Side chains at a nanobody interface with a small Bacillaceae protein

The target was a putative small secreted protein from Bacillaceae, with this sequence: MSWRKFFIGVGVGFAAAYILNASLDKKMISSEKALALAKNAFKQSGPIVGSWIQTNPEKYEKDHFVYDVYKGGISRETEQYEFIIDAYTGKILETRKL

The starting binder was a nanobody (VHH): EVQLVESGGGLVQPGGSLTLSCAASGSTFSSYNMAWYRQAPGKKRELVAGIYRNGNPAYMDSVKGRFTISRDNAKNSVYLQMNSLRAEDTAVYYCTAITSDSGALRASSYWGQGTLVTVSS

In silico complex, binder last:
Amino acid sequence: MSWRKFFIGVGVGFAAAYILNASLDKKMISSEKALALAKNAFKQSGPIVGSWIQTNPEKYEKDHFVYDVYKGGISRETEQYEFIIDAYTGKILETRKL
Amino acid sequence: EVQLVESGGGLVQPGGSLTLSCAASGSTFSSYNMAWYRQAPGKKRELVAGIYRNGNPAYMDSVKGRFTISRDNAKNSVYLQMNSLRAEDTAVYYCTAITSDSGALRASSYWGQGTLVTVSS
Repeated sequence: MSWRKFFIGVGVGFAAAYILNASLDKKMISSEKALALAKNAFKQSGPIVGSWIQTNPEKYEKDHFVYDVYKGGISRETEQYEFIIDAYTGKILETRKL
Repeated sequence: EVQLVESGGGLVQPGGSLTLSCAASGSTFSSYNMAWYRQAPGKKRELVAGIYRNGNPAYMDSVKGRFTISRDNAKNSVYLQMNSLRAEDTAVYYCTAITSDSGALRASSYWGQGTLVTVSS
């Protein structure tokens, strides 16, 4: 049995498994990053004067799919919006003017 | 109908801490989303922090990391722990209860009378 081939294979396998596990281990974006993405999207149609977001994601069903989301809000001078943003992709799934 | 009474406001130095309390009476407290708003002189009332009925907190950007909202359904109470206070945090703070099912923190149905927080050296 080749001790050197075993050791190299174990090391390569561990590093490859670690890299693959890290690559496949999807991370939720933080609520802070999710809010920043939402603010950037809303700023494209006008200035904002206030914003808020949930700290923890929650489950949200849309069109027979279940998402992990943050719910939040954006205020302009005379307008207020609520949004639902995907906690993995940062895509805004819904917007509602209040 | 629910009645809300805020307490804990006062004068505090910059960098200091203060805990606001909101006691609710009347209807079922556990079914409401709860929030704190504030109004500084010459400014509109703004959402500071909210806590959904499931306990999920939400914060305005400028207070996240400094303020902590919590609720105690057994005591029908909401708390706002304010740390690292700044002069810009000077305002009248209002407790509010929200009956909306959508998770909104902006359609306030009931308001307290407010408690003044002054951050000054």

Every structure and every verdict on binding came from a computed interface, not from a measurement. Residues are numbered sequentially along each chain, rather than by an antibody scheme.

The site centred on the target strand from S51 to Q54 and the loop after it, with further strands and a helix nearby. The binder's CDR2 lay along this stretch, P57 and Y59 making backbone hydrogen bonds with target T55 and I53. Binder L47, Y52, A58 and L105 gathered around target W52. Framework residues D61 and K64 reached the target helix, while CDR3 extended toward target Q80, R96 and L98. Each round mutated the best design so far, called the parent.

Round 1 made L105I in CDR3, and predicted affinity decreased sharply. The leucine had rested against target W52, whereas the variant could not be placed reliably on the target. Isoleucine is just as hydrophobic but branches closer to the backbone, so shape may have mattered here.

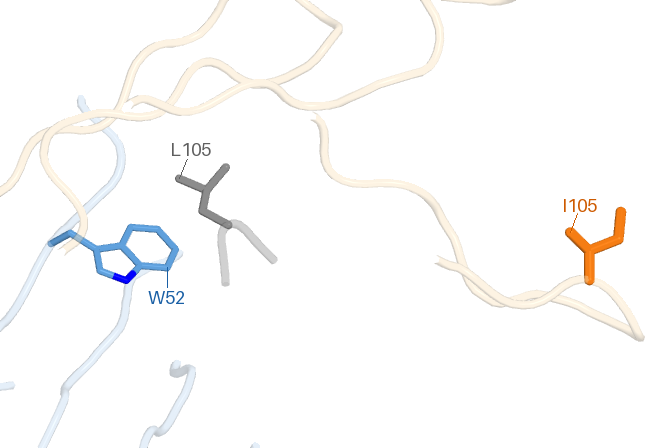
L105I near target W52, with the variant laid onto the parent's pose, the old side chain gray, the new one orange and the target blue. The close-ups each come from a single predicted structure, whose polar contacts are dashed; a bond that most other predictions lack is treated as absent in the text.

Round 2 combined A58V in CDR2 with L105P, giving a large decrease in predicted affinity. Binder A58 had touched target W52 and Q54, and L105 had shared that tryptophan. No dependable binding mode remained. Valine could have crowded the strand and proline could have bent CDR3, but their effects were not separated.

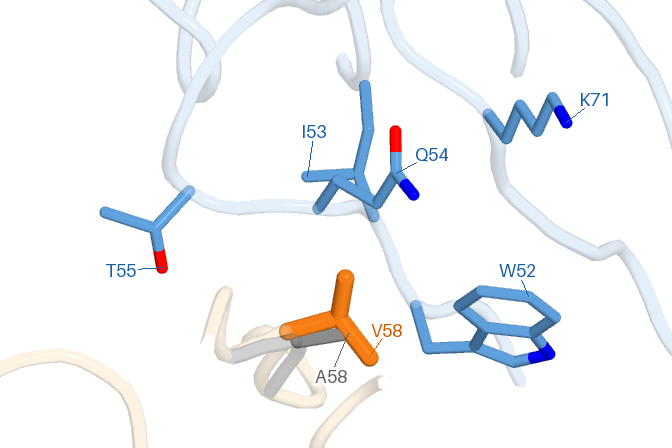
A58V laid onto the parent's pose, with target W52, I53, Q54, T55 and K71.

In round 3, R106T in CDR3 increased predicted affinity. The arginine had hydrogen-bonded to target S75 and lain against Q80 and L98; threonine kept the L98 contact and also met target W52. Elsewhere, binder N54 gained a hydrogen bond to target E58, although binder A58 and L105 came away from target W52, and binder D61 from target L35. A short, neutral side chain may have let the interface settle more comfortably. This variant became the parent.

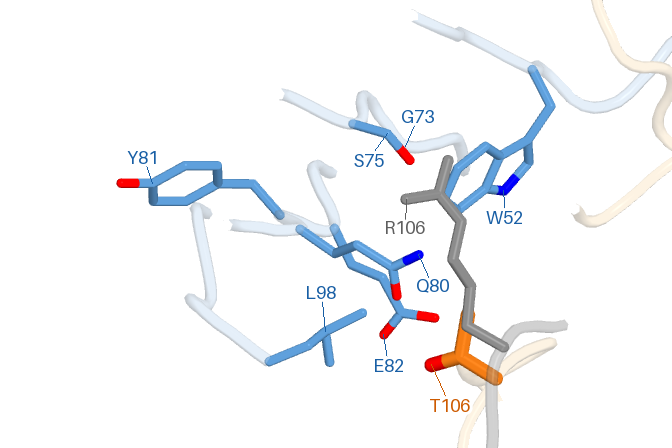
R106T among target W52, S75, Q80, E82 and L98.

Round 4 paired N54Y with N56Q in CDR2, and predicted affinity fell steeply. Both asparagines had hydrogen-bonded to target E58, and binder N56 also to target Q54 and the backbone of target N56. The variant had no trustworthy placement. Either larger side chain could have disrupted this close polar network.

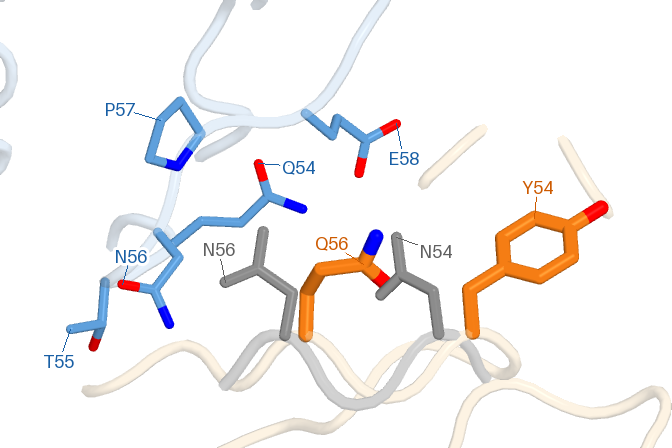
N56Q and N54Y beside the target stretch from Q54 to E58.

Round 5 tried Y59V in CDR2, which left predicted affinity about the same. In this parent the tyrosine only grazed target S51, W52, I53 and T55. Valine likewise skimmed the strand, while binder M60 gained contact with target G50 and W52. The aromatic ring seemed dispensable, but the parent was kept.

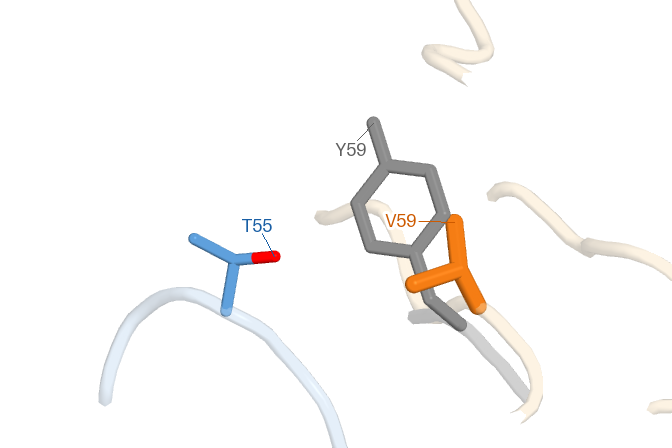
Y59V next to target T55.

With A58G in round 6, predicted affinity decreased. Alanine had fitted against target I53 and Q54, which glycine hardly reached. Binder L105 regained target W52, but binder T106 lost it, and the hydrogen bonds from binder N54 to target E58 and binder N56 to target Q54 disappeared. The alanine probably both filled space and steadied CDR2.

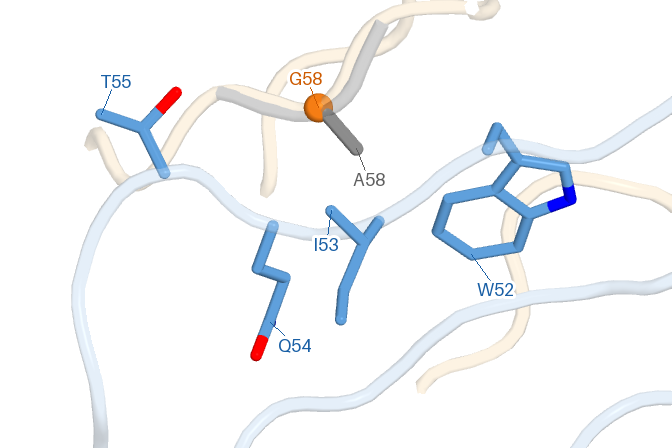
A58G against target W52, I53, Q54 and T55.

Round 7 introduced N56D, and the decrease in predicted affinity was large. The asparagine's hydrogen bonds to target Q54, N56 and E58 gave way to a complex with no reliable arrangement. Aspartate has almost the same shape, but its side chain cannot donate a hydrogen bond, and its charge would probably repel target E58.

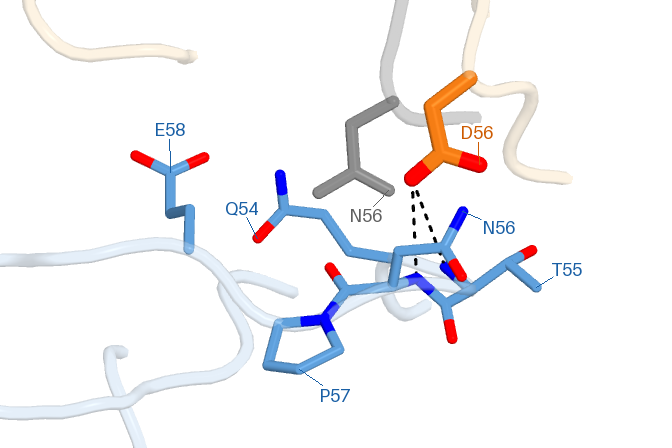
Binder N56D with target Q54, N56 and E58.

L105N, in round 8, greatly decreased predicted affinity. In this parent, binder L105 bonded to target E82 through its backbone, and the variant could not be positioned with confidence. Asparagine has the same backbone groups, so that contact alone did not explain the loss. Leucine may have helped to shape CDR3.

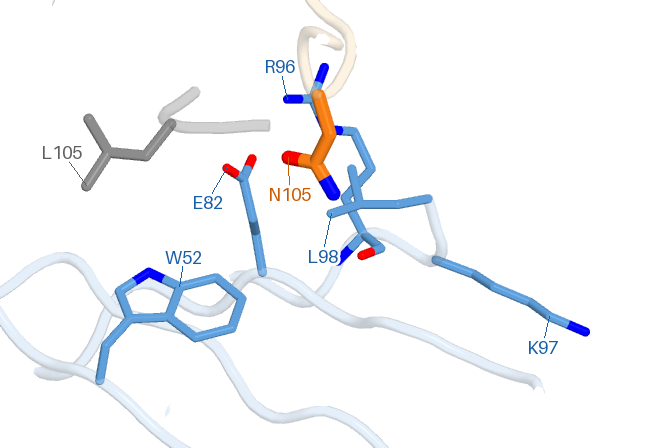
L105N laid onto the parent's pose, near target W52, E82, R96 and L98.

Round 9 joined P57G in CDR2 to D101I in CDR3, and predicted affinity dropped far below the parent's. Binder P57 had leaned on target T55 and bonded to it through the backbone, while binder D101 had no lasting contact. The variant's placement was uncertain. Losing proline's rigidity was a plausible cause, though an effect of D101I could not be excluded.

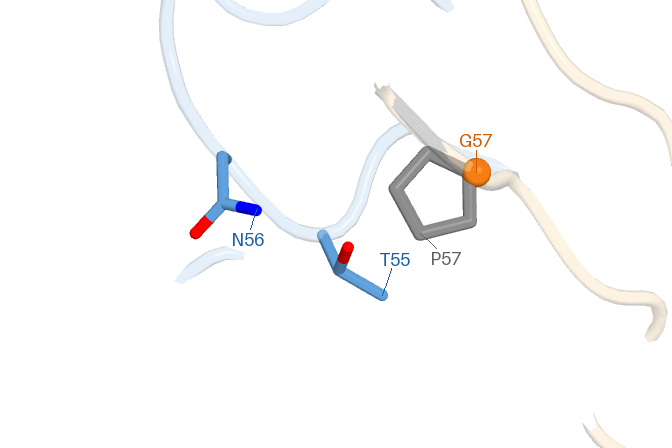
Binder P57G beside target T55 and N56.

Round 10 tested N56E, with a steep decrease in predicted affinity. No credible arrangement replaced the asparagine's bonds to target Q54, N56 and E58. Like aspartate, glutamate presumably put an acid where a neutral donor had fitted, and it added length as well.

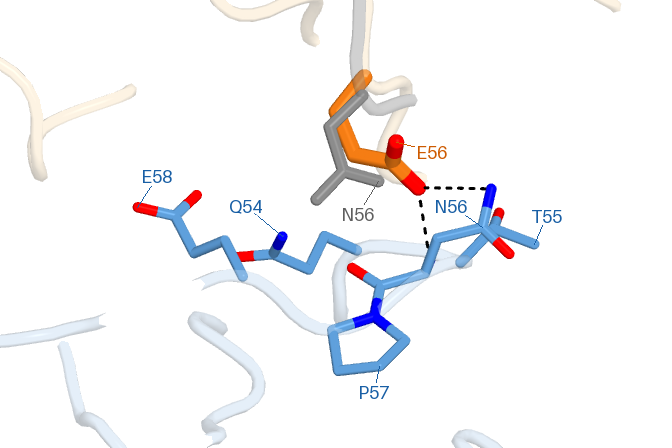
Binder N56E facing the target stretch from Q54 to E58.

Round 11 combined N54E in CDR2 with A104L in CDR3, and predicted affinity increased. Position 54 lost its hydrogen bond to target E58. Binder A104 had only brushed target E82 and R96, whereas L104 made a backbone hydrogen bond to E82. Binder L105 settled against target E82 and L98, binder K44 bonded to the backbone of target E77, and binder T106 left target W52 and L98. CDR3 appeared to have reseated, though this round alone could not assign credit. Both mutations were carried forward.

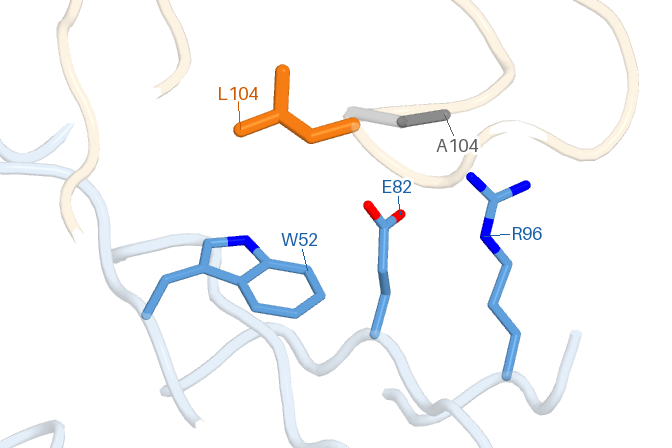
A104L with target W52, E82 and R96.

In round 12, Y52L and P57Y in CDR2 sharply decreased predicted affinity. Binder Y52 had lain against target Q54 and binder P57 had held target T55, but the variant lacked a dependable binding mode. Removing the aromatic ring, loosening the backbone or adding bulk at 57 could each have contributed.

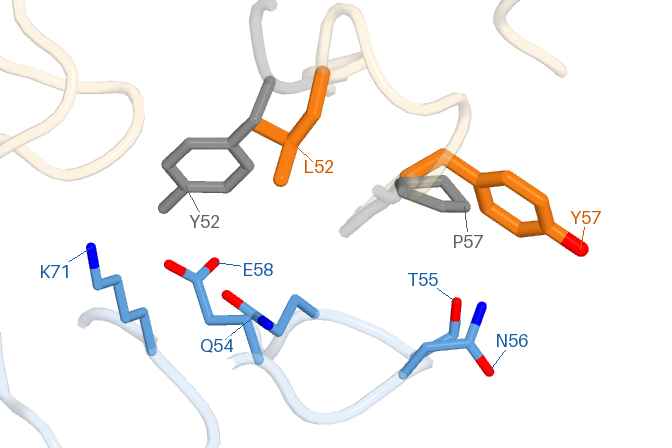
P57Y and Y52L near target Q54, T55, N56, E58 and K71.

Round 13 made Y52K, and predicted affinity decreased. Lysine traded the contact with target Q54 for a salt bridge to target E58, but also approached the positive target K71. Binder N56 lost its packing against target Q54, binder D61 lost a hydrogen bond to target S51, and CDR3 contacts shifted around target W52 and E82. The salt bridge apparently did not repay the lost packing and nearby repulsion.

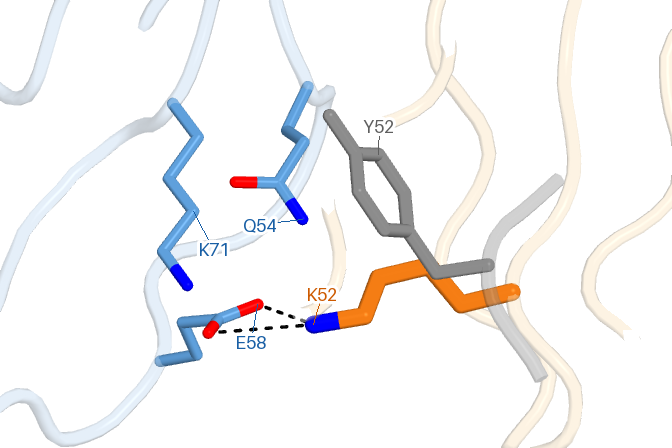
Y52K with target Q54, E58 and K71.

Round 14 restored arginine with T106R, bringing a large decrease in predicted affinity. Neither residue touched the target consistently in this background, so the contacts offered no explanation.

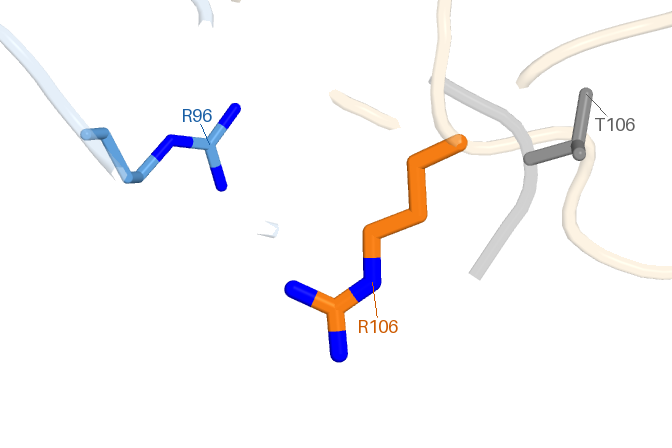
T106R near target R96.

When round 15 paired A58G with A107D in CDR3, predicted affinity decreased greatly. Binder A58 had rested on target Q54, while A107 only skirted target L98. The variant could not be placed reliably. Glycine had been unfavorable before, and a charge near the target's leucine may have added to the cost.

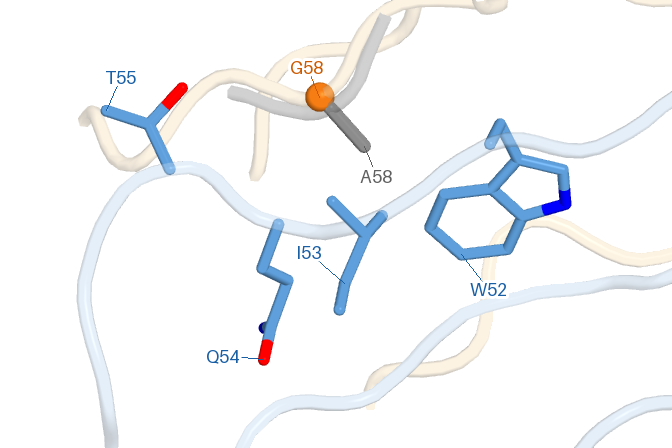
A58G alongside the target stretch from W52 to T55.

Round 16 restored asparagine with E54N, and predicted affinity increased. Glutamate had made no lasting contact, whereas binder N54 and N56 now both hydrogen-bonded to target E58. An amide presumably suited this acidic neighbour better than another acid did. The variant became the parent. It differed from the round 3 design only by A104L, which showed that leucine 104 was favorable on its own.

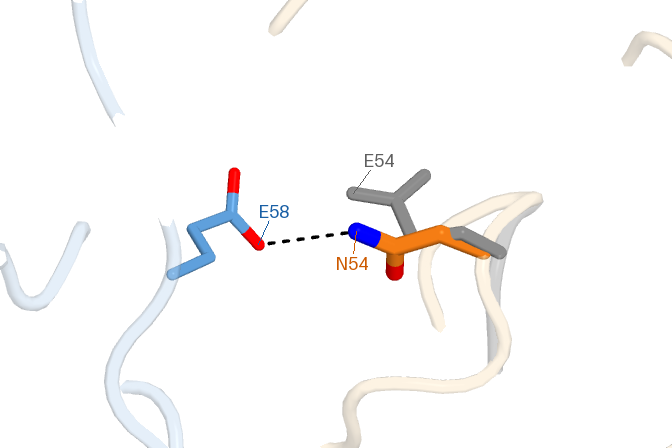
E54N beside target E58.

After R53K in round 17, predicted affinity was essentially unchanged. Neither basic side chain at this CDR2 position engaged the target steadily, and the parent kept its arginine.

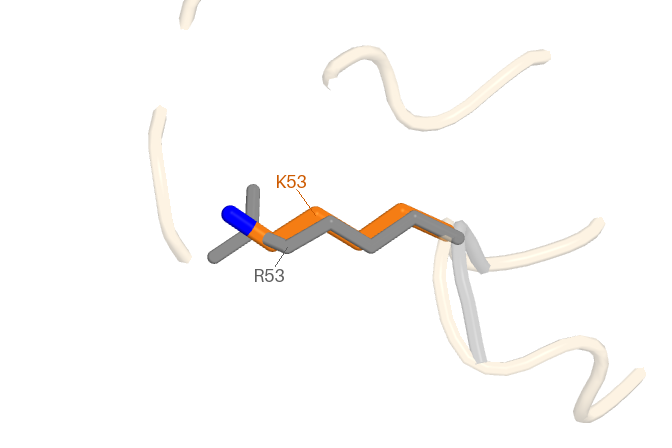
R53K, with no target residue close enough to be drawn.

Round 18 put A58G together with L104F, and predicted affinity fell sharply. Glycine scarcely reached target W52, I53 and Q54, where alanine had fitted closely. Phenylalanine kept leucine's contact with target W52 but lost the backbone bond to target E82. Binder M60 gained contacts from target G50 to W52, yet binder Y52 left target K71, and binder N54 and N56 lost hydrogen bonds to target E58 and Q54, respectively. Those polar losses echoed round 6, although the share due to L104F was not isolated.

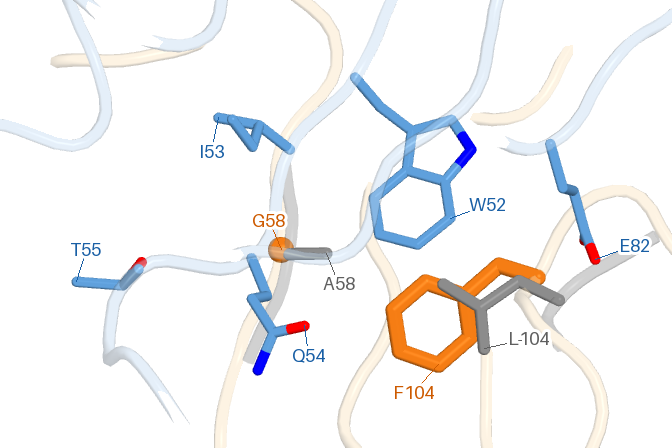
A58G and L104F with target W52, I53, Q54, T55 and E82.

Round 19 applied T106R to the current parent, and predicted affinity decreased. Arginine reached target L98, where threonine had no persistent contact, but binder L105 lost its hold on target Q80. All comparisons at 106 favored threonine despite differing contacts, which suggested an indirect effect on CDR3.

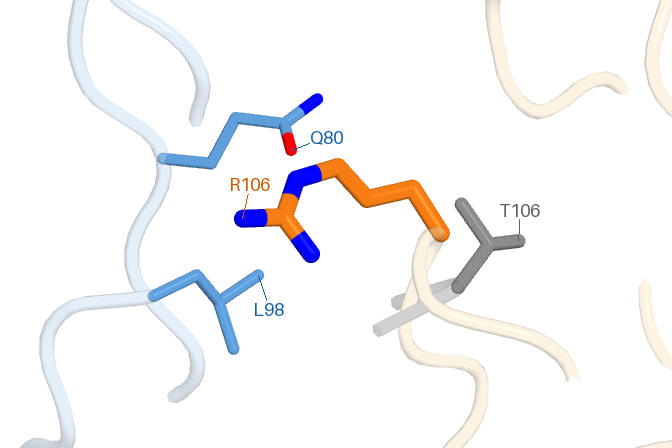
T106R near target Q80 and L98.

The best design overall came from round 16 and differed from the start by A104L and R106T. Its predicted affinity was far higher than the start's, and its interface was modelled with confidence.

Its sequence was: EVQLVESGGGLVQPGGSLTLSCAASGSTFSSYNMAWYRQAPGKKRELVAGIYRNGNPAYMDSVKGRFTISRDNAKNSVYLQMNSLRAEDTAVYYCTAITSDSGLLTASSYWGQGTLVTVSS

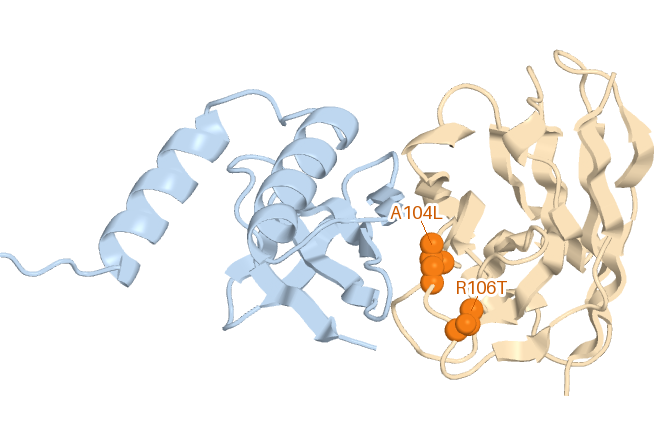
The whole final complex, with the target pale blue, the binder pale orange and the side chains that differ from the start as orange spheres.

The predictions favored a CDR2 that followed the target strand closely, with backbone bonds from binder P57 and Y59, alanine at 58, and tyrosine at 52 against target Q54 and K71. Neutral asparagines at binder 54 and 56 suited target E58. In CDR3, they favored leucine at 104 against target W52 and leucine at 105 against target Q80, E82 and L98, both bonding to E82 through the backbone, followed by threonine at 106. Framework K44, L47, D61 and K64 also supported the interface but were never varied.

Binder position 53 tolerated lysine and 59 tolerated valine. The predictions argued against acids at 54 or 56, glycine at 58, lysine at 52, isoleucine or asparagine at 105, and arginine at 106. Replacing binder P57 also looked risky, though it was only tested alongside other mutations.